# Designing a minibinder for adenosylcobinamide kinase

The starting design is a 64-residue, three-helix minibinder against adenosylcobinamide kinase from Halalkalibacter oceani. All structures and binding effects here are computed, and only experiments could confirm them.

Target sequence: MICFMTGGVRSGKSRYAEQRAIELAQKKDCRLHYLATSAVYDGEMEQRVNFHQQQRQASGQNWHVWEQERNVDTLLAQIDKQDVVLLDCVTTLVSNELFYGWERGEERWRDADYQRKVVAKLTALFTQLAADYQAVIVSNEVTSDLPVADEGTFVYQRILGQLHCELVALADEAIELECGVPCWKKGGRVC

Starting binder: SKKLKELRRKVRELIIKYGDDLEEFVEKLREALEEFKANPNVTKKDITIAFMIILPAYLFVLSN

In silico complex, binder last:
Amino acid sequence: MICFMTGGVRSGKSRYAEQRAIELAQKKDCRLHYLATSAVYDGEMEQRVNFHQQQRQASGQNWHVWEQERNVDTLLAQIDKQDVVLLDCVTTLVSNELFYGWERGEERWRDADYQRKVVAKLTALFTQLAADYQAVIVSNEVTSDLPVADEGTFVYQRILGQLHCELVALADEAIELECGVPCWKKGGRVC
Amino acid sequence: SKKLKELRRKVRELIIKYGDDLEEFVEKLREALEEFKANPNVTKKDITIAFMIILPAYLFVLSN
Repeated sequence: MICFMTGGVRSGKSRYAEQRAIELAQKKDCRLHYLATSAVYDGEMEQRVNFHQQQRQASGQNWHVWEQERNVDTLLAQIDKQDVVLLDCVTTLVSNELFYGWERGEERWRDADYQRKVVAKLTALFTQLAADYQAVIVSNEVTSDLPVADEGTFVYQRILGQLHCELVALADEAIELECGVPCWKKGGRVC
Repeated sequence: SKKLKELRRKVRELIIKYGDDLEEFVEKLREALEEFKANPNVTKKDITIAFMIILPAYLFVLSN
């Protein structure tokens, strides 16, 4: 089962995603897993800008936290089927997979075969989450107002858009959050 | 390179200072990139690497 959530900066999507995950876990008395895919610039940065994540962790729920930028599918072997998985978030996961090796000057993202492998890996992850788990999946809309307009930006936006379409198709619930207000796009609640 | 390390540090500072206002943060990132590109020793490859510094920073702010 997939609940797919999108929203912009400070839309409240992380809070709503956590609440939805808690509801699912309480209904079936199963464990909560938080999969953090965000790359952290450094430990000092994490402490200074990680205020909102610390508020979520202080919710009083027993979260199992996994921090992994890439190959998130490999974590599923360590998570019991039908447990609740909060994936936060698709936008950073796609970036981490597509641009892997950039620090070493590698440009794998230019290779069409590599692009297809990234899409296939992430599609398989989402398909497995839909089939075997209760997943709350968080993502963002990435606009044309990116600070850099180049080939990498175009490839990233195309792949993200493709994966978002696949997620909507797989999802039982699709929610767009705007200024803390949920708008149900799929799942029988219409805002 | 030394200019790329300076850009990375600048971008980190911009996240801290402007990360609560996506519009202003994007504007400051653009300014930082233009300043970087104005350096006479910056190559086309350096500009590509600068993109790989800036895009993850934008996504970090967007996601938080």

The binder's third helix supplies most of the interface, lying against the target's Phe99, Trp102, Tyr156 and the loop containing Leu146, Pro147 and Val148. Its second helix also meets that loop, while its first reaches target Met45 and forms salt bridges from Arg12 to target Asp42 and Glu44.

Each candidate carries substitutions in the template, meaning the best binder so far, and is compared with it.

## p.Leu55Gly + p.Phe60Leu

Could you check whether p.Leu55Gly + p.Phe60Leu gives the target a stronger partner?

No, a weaker one is predicted, with no reliable binding pose. In the template, Leu55 rests on target Phe99 and Leu146, while Phe60 only grazes the target. Glycine probably empties a hydrophobic site and loosens the third helix, though the two effects cannot be separated.

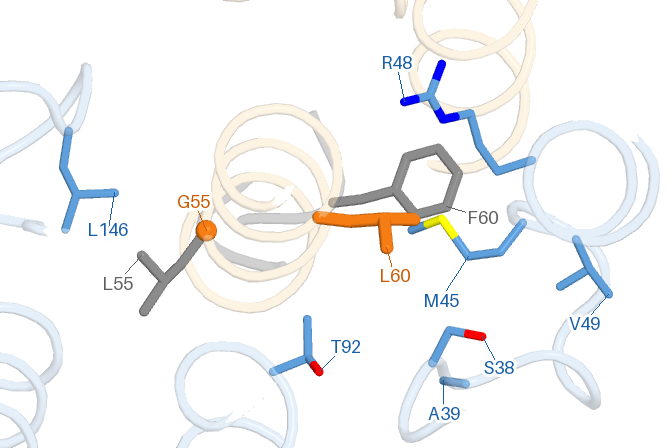
p.Leu55Gly + p.Phe60Leu near target Leu146, Ala39 and Val49, with old side chains gray, new ones orange and target residues blue. The close-ups each come from a single predicted structure, whose polar contacts are dashed; the text goes by what most predictions agree on, which may be fewer bonds.

## p.Ile15Met + p.Ile16Ser

Could you say whether p.Ile15Met + p.Ile16Ser is favourable for binding?

It is predicted to be neutral. In the first helix, Met15 keeps isoleucine's contact with target Met45 and adds Glu44, which Ser16 also brushes. Binder Arg12 loses its salt bridges, perhaps offsetting any gain.

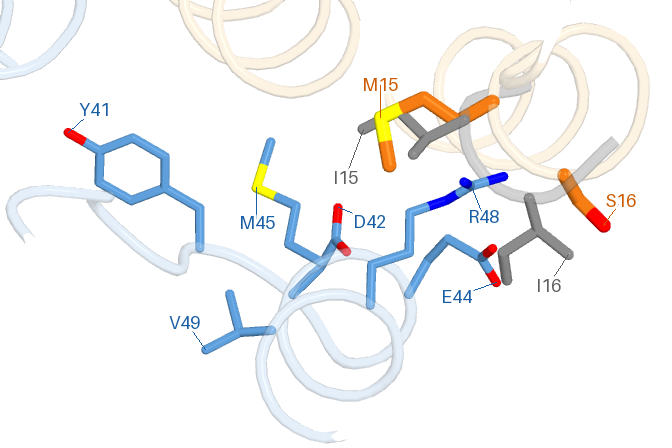
p.Ile15Met + p.Ile16Ser beside target Glu44 and Met45.

## p.Ile49Met + p.Asn64Gln

Is this binder improved by p.Ile49Met + p.Asn64Gln?

It appears so in the prediction, and both join the template. Met49 extends a faint contact with target Trp102 to Glu103 and Gly105, while the terminal Gln64 brushes target Arg10 and Val49 instead of Ser38 and His52. Binder Arg30 gains a hydrogen bond to the target's Leu146 backbone, but Ser63 loses one to Asn140. These shifts do not clearly explain the gain.

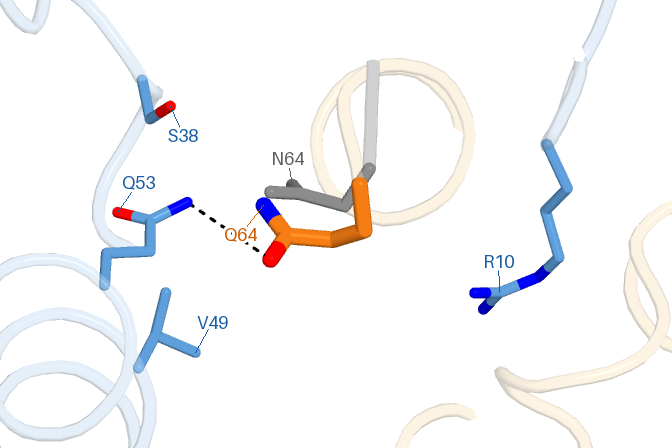
p.Asn64Gln near target Arg10, Ser38 and Val49.

## p.Phe51Lys

Is the p.Phe51Lys variant going to bind worse?

No, it is expected to bind better and becomes the template. Phe51 lay against target Val148 and Asp150. Lysine keeps the Val148 contact and forms a salt bridge with Asp150, so a long, positive side chain seems to suit this partly acidic site.

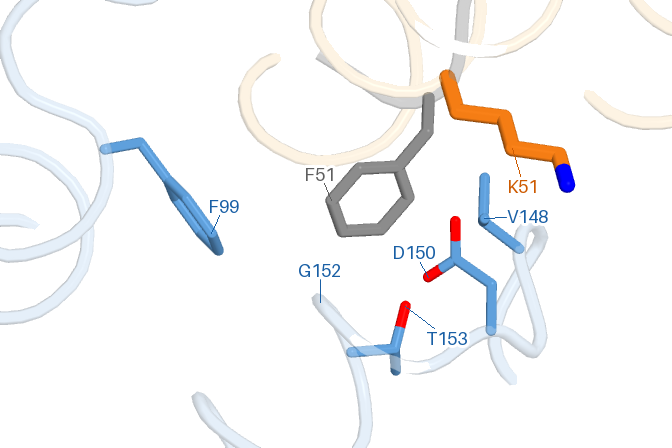
p.Phe51Lys beside target Val148 and Asp150.

## p.Ala57Val + p.Ser63Asp

Good or bad for binding: p.Ala57Val + p.Ser63Asp?

Bad, by prediction. Backbone hydrogen bonds from Ala57 to target Tyr41 and from Ser63 to target Lys13 disappear. Asp63 bonds to target Asn140 but sits near the like-charged Asp88. That repulsion may contribute, as may valine's poor fit in a helix.

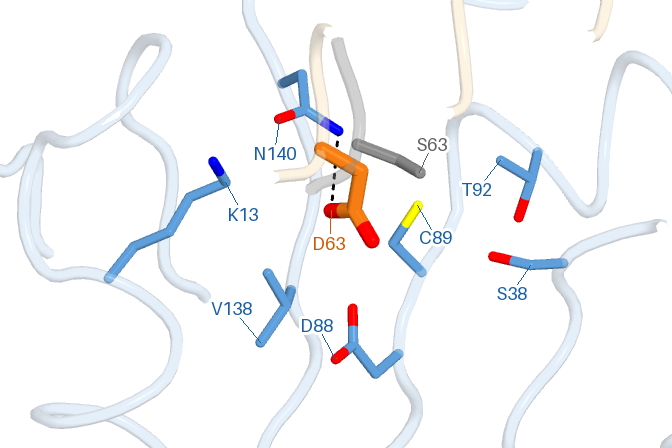
p.Ser63Asp among target Lys13, Asp88, Cys89 and Asn140.

## p.Phe60Trp + p.Gln64Leu

Does p.Phe60Trp + p.Gln64Leu favour or disfavour binding?

It is predicted to do neither. Phe60 touches target Ala39, Met45 and Val49, whereas the larger tryptophan keeps only Met45. Residue 64 moves from target Val49 to Arg48. Extra hydrophobic bulk seems to buy nothing here.

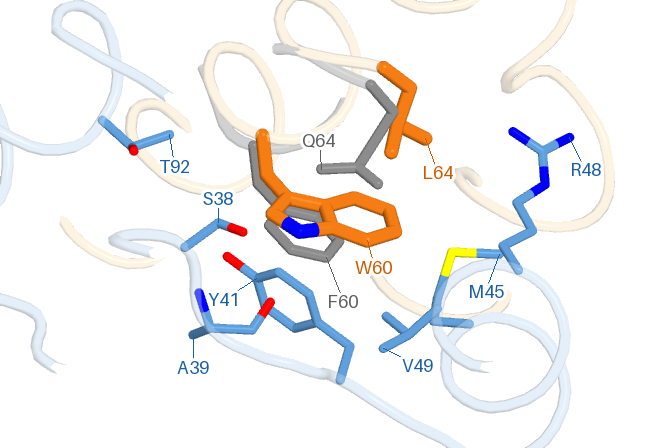
p.Phe60Trp + p.Gln64Leu near target Met45, Arg48 and Val49.

## p.Thr48Ser + p.Leu55Phe

Would p.Thr48Ser + p.Leu55Phe give the target a stronger partner?

Yes, a stronger one is predicted, and both are carried forward. In this template Leu55 contacts target Phe99, while phenylalanine also reaches Leu146, Thr153 and Tyr156. Ser48 loosens a contact with target Glu107. A better-filled hydrophobic pocket is the likely reason, although neither substitution is tested alone.

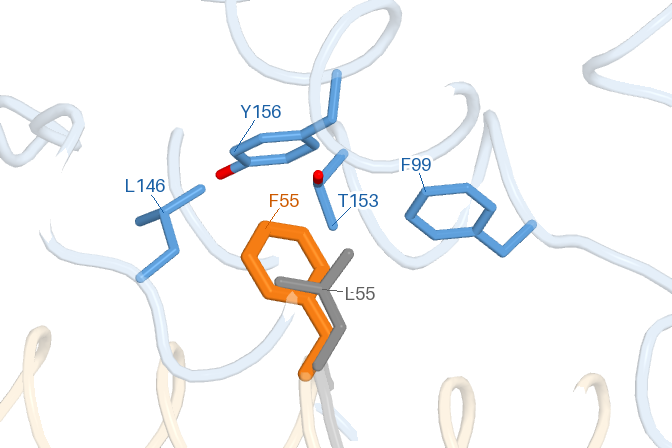
p.Leu55Phe among target Phe99, Leu146, Thr153 and Tyr156.

## p.Ile15Ala + p.Phe55His

Is p.Ile15Ala + p.Phe55His a favourable change?

No, it is computed to be strongly unfavourable. His55 keeps target Phe99 and Tyr156 and hydrogen-bonds to Ser95, but loses Leu146 and Thr153. Ala15 gives up packing against target Met45 and makes a backbone bond to Arg48. The new polar contacts apparently cannot repay the hydrophobic packing lost across the two sites.

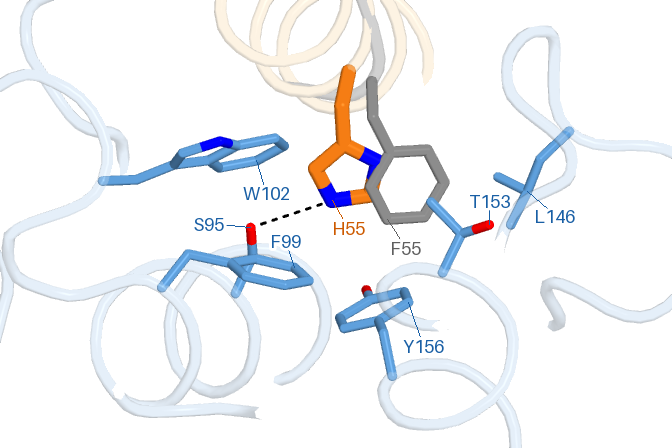
p.Phe55His near target Ser95, Phe99, Leu146 and Tyr156.

## p.Ala57Asn

Does p.Ala57Asn improve the binder?

It appears not; predicted binding worsens sharply. Ala57 has no stable target contact in this template. Asparagine hydrogen-bonds to target Ser38 and the Ala39 backbone, but the binder loses salt bridges from Asp20 to target Arg10 and from Lys51 to target Asp150, along with Leu59's contact with target Val142. Accommodating the larger side chain may displace the binder.

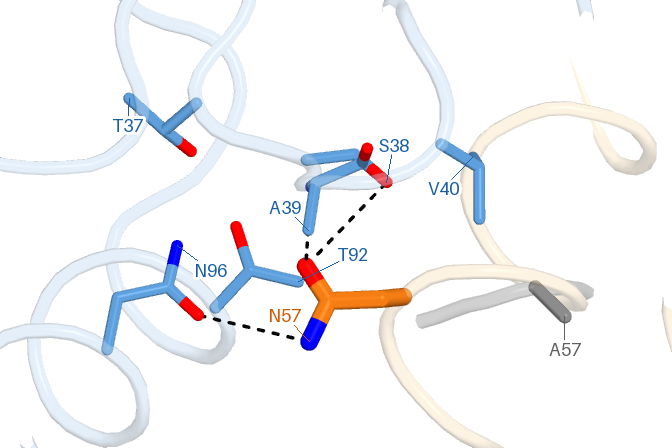
p.Ala57Asn near target Ser38 and Ala39, with the old binder laid onto the new pose.

## p.Arg30His

Will the p.Arg30His variant bind worse?

No, about equally in the model. From the second helix, Arg30 bonds to the target's Leu146 backbone and leans on Pro147. Histidine bonds to the Pro147 backbone instead, suggesting that either side chain can engage this loop.

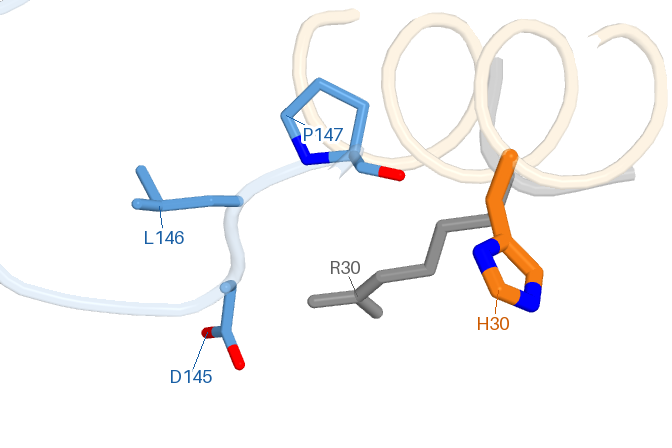
p.Arg30His beside target Leu146 and Pro147.

## p.Leu59Tyr

Is p.Leu59Tyr good or bad for binding?

Very bad, by prediction, and no dependable pose emerges. Leu59 nestles among target Thr91, Val142 and Tyr156. That space is probably too tight for tyrosine's ring and hydroxyl.

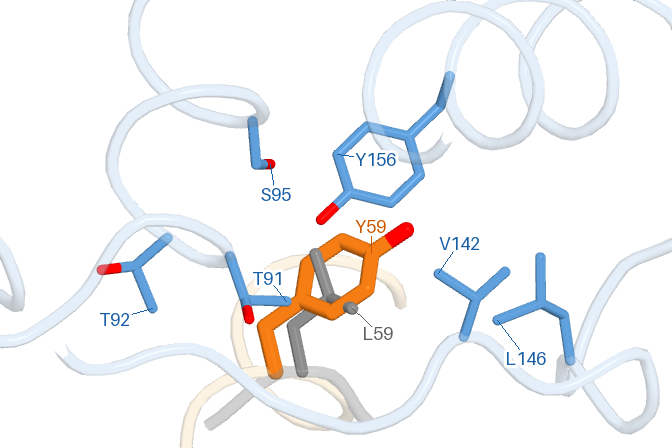
p.Leu59Tyr among target Thr91, Val142 and Tyr156.

## p.Lys51Arg + p.Tyr58Ser

How does p.Lys51Arg + p.Tyr58Ser affect binding?

It strongly disfavours predicted binding. Arg51 preserves the salt bridge to target Asp150 and adds contact with Trp102. Tyr58 covered target Leu146 and Pro147, but serine reaches only Pro147. Binder Met52 and Leu59 also lose packing. The missing ring is the likelier cause, though the pair leaves this unproven.

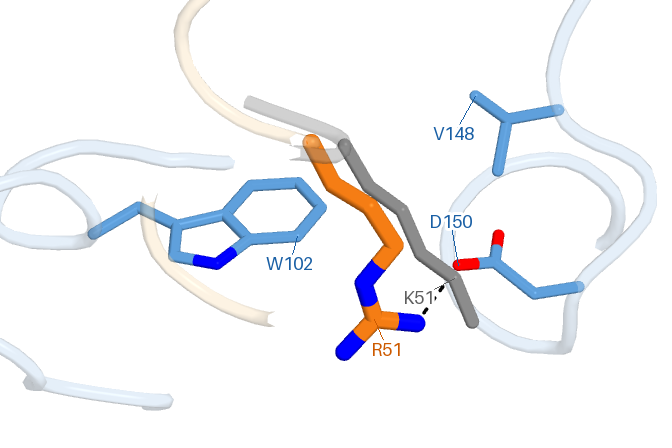
p.Lys51Arg near target Trp102, Val148 and Asp150.

## p.Tyr58Pro + p.Ser63Leu

Could you check whether p.Tyr58Pro + p.Ser63Leu makes a stronger partner?

No, a far weaker one is predicted, and its placement is uncertain. Proline removes the ring covering target Leu146 and Pro147 and may kink the third helix. Leucine, replacing a serine whose backbone bonds to target Lys13, may crowd a polar site. Either could be responsible.

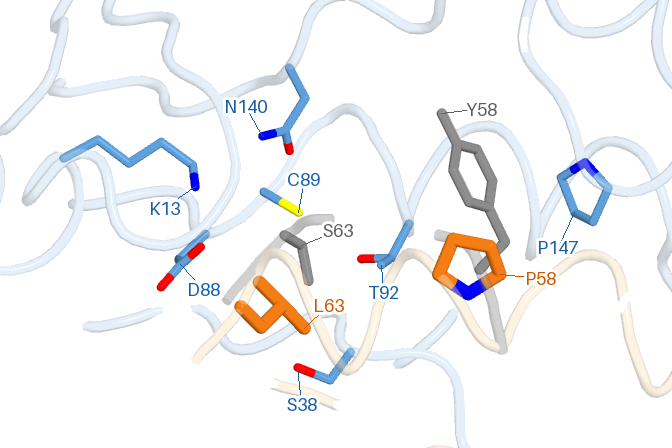
p.Tyr58Pro + p.Ser63Leu near target Pro147, Lys13 and Asp88, with the variant laid onto the earlier design's pose.

## p.Gly19Glu

Could you say whether p.Gly19Glu is favourable?

It is expected to be neither favourable nor harmful. Gly19, in a binder loop, only skims target Val9. Glutamate forms a salt bridge with target Arg48, but binder Leu59 loses contact with target Val142, and the two may cancel.

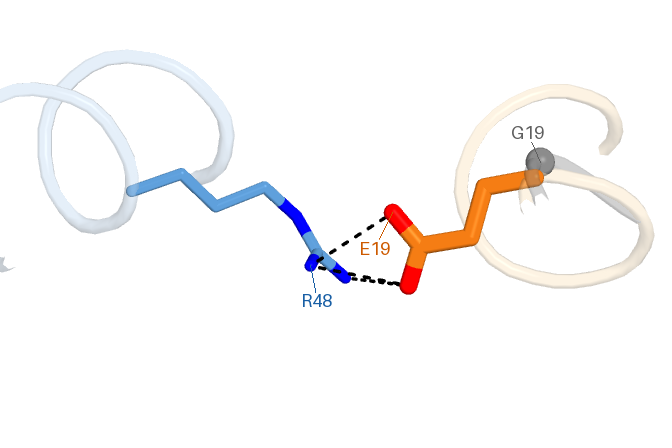
p.Gly19Glu beside target Arg48.

## p.Pro56Arg

Is the binder improved by p.Pro56Arg?

It appears so computationally, and this candidate becomes the template. Pro56 hardly reaches target Ser95, whereas arginine hydrogen-bonds to Ser95 and Asn96 and lies against Trp102. Removing a proline may also steady the third helix. The gain comes despite lost salt bridges from Lys51 to target Asp150 and from Arg12 to target Glu44.

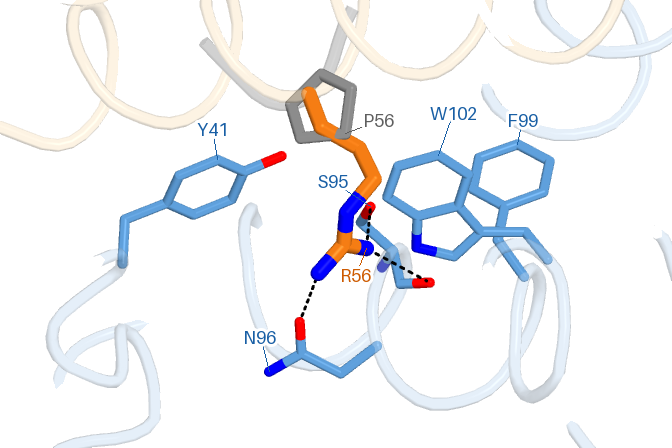
p.Pro56Arg among target Ser95, Asn96 and Trp102.

## p.Met52Gln + p.Ile54Val

Is the p.Met52Gln + p.Ile54Val variant going to bind worse?

No, it is predicted to bind about equally. Gln52 lies against target Phe99 and Trp102 just as methionine does, and Val54 retains target Pro147 while adding Val148. Similar shapes seem to preserve the fit.

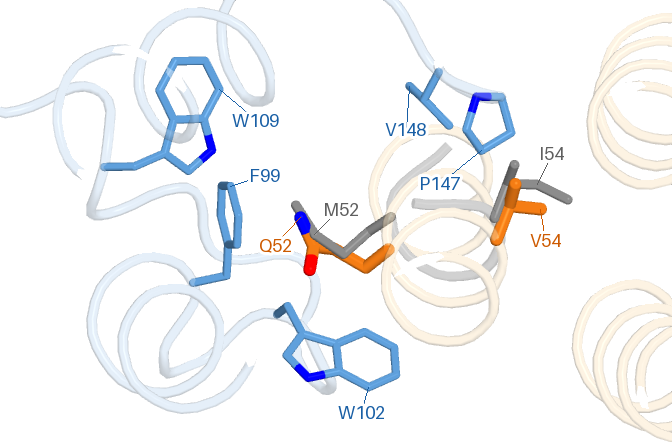
p.Met52Gln + p.Ile54Val near target Phe99, Trp102, Pro147 and Val148.

## p.Met52Pro

Good or bad for binding: p.Met52Pro?

Bad, in the model. Proline keeps target Trp102 but loses Phe99, and binder Arg56 loses a hydrogen bond to target Ser95. Lys51 regains its salt bridge to target Asp150, which is not enough. Position 52 probably needs the reach and helix compatibility that methionine and glutamine share.

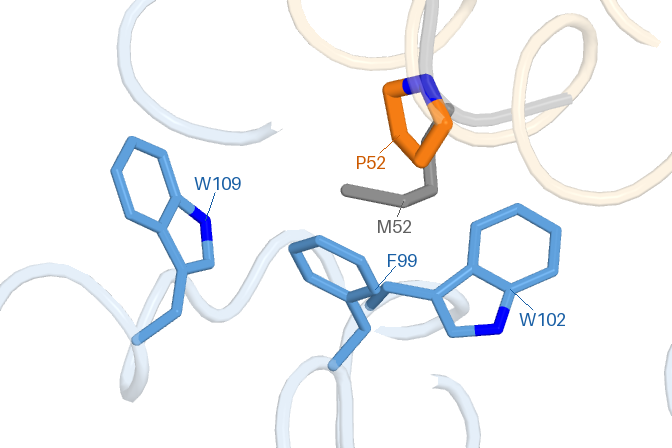
p.Met52Pro beside target Phe99 and Trp102.

## p.Arg56Leu

Does p.Arg56Leu favour or disfavour binding?

By prediction it does neither, so the template stands. Leucine gives up the hydrogen bonds to target Ser95 and Asn96 but packs against Tyr41 and Trp102. Arginine's advantage over proline may therefore come from what it shares with leucine: contact with Trp102 and a regular helical backbone.

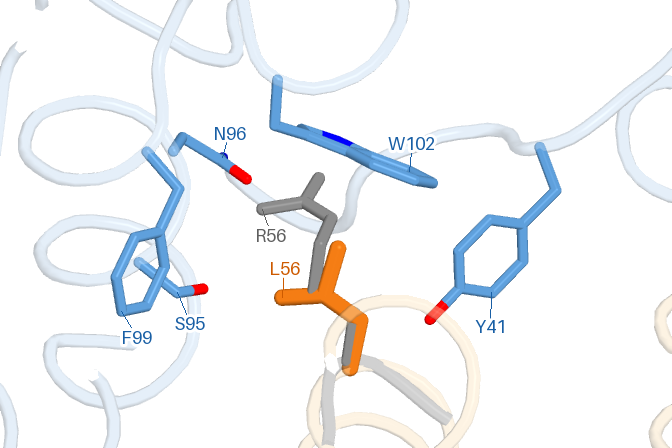
p.Arg56Leu near target Tyr41, Ser95, Asn96 and Trp102.

## What this target wants

The best design carries p.Thr48Ser + p.Ile49Met + p.Phe51Lys + p.Leu55Phe + p.Pro56Arg + p.Asn64Gln. Its interface is modelled with confidence, and its predicted binding is far better than the starting design's.

Final binder: SKKLKELRRKVRELIIKYGDDLEEFVEKLREALEEFKANPNVTKKDISMAKMIIFRAYLFVLSQ

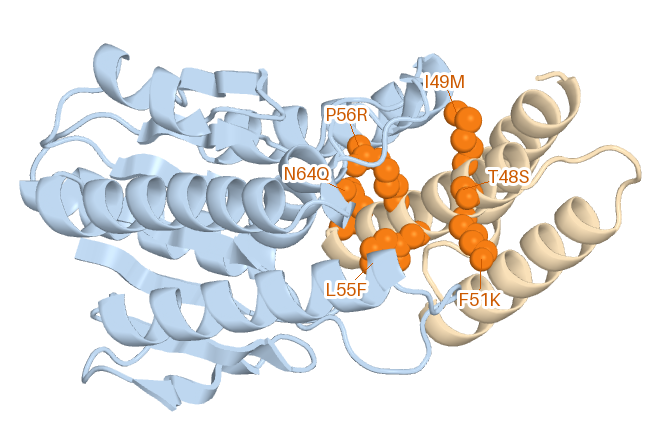
The final complex, with the target pale blue, the binder pale orange and side chains that differ from the start as orange spheres.

The predictions favour a third helix with a closely fitted hydrophobic face. On the binder, that means phenylalanine at 55 against target Phe99, Leu146 and Tyr156, leucine at 59 against target Val142, and probably tyrosine at 58 over target Leu146 and Pro147. Position 52 suits a long side chain spanning target Phe99 and Trp102, and 56 takes arginine or leucine against Trp102. Lysine is preferred to phenylalanine at 51, near target Asp150, although its salt bridge does not persist. Position 57 seems best left as alanine, while 19, 30, 60 and 64 tolerate the changes tried.

The predictions argue against proline at 52 or 56 and tyrosine at 59. Less certainly, because the substitutions came in pairs, they argue against small or polar replacements at 55 and 58 and an acid at 63 near target Asp88. They give little reward for new hydrogen bonds or salt bridges gained at the expense of hydrophobic packing.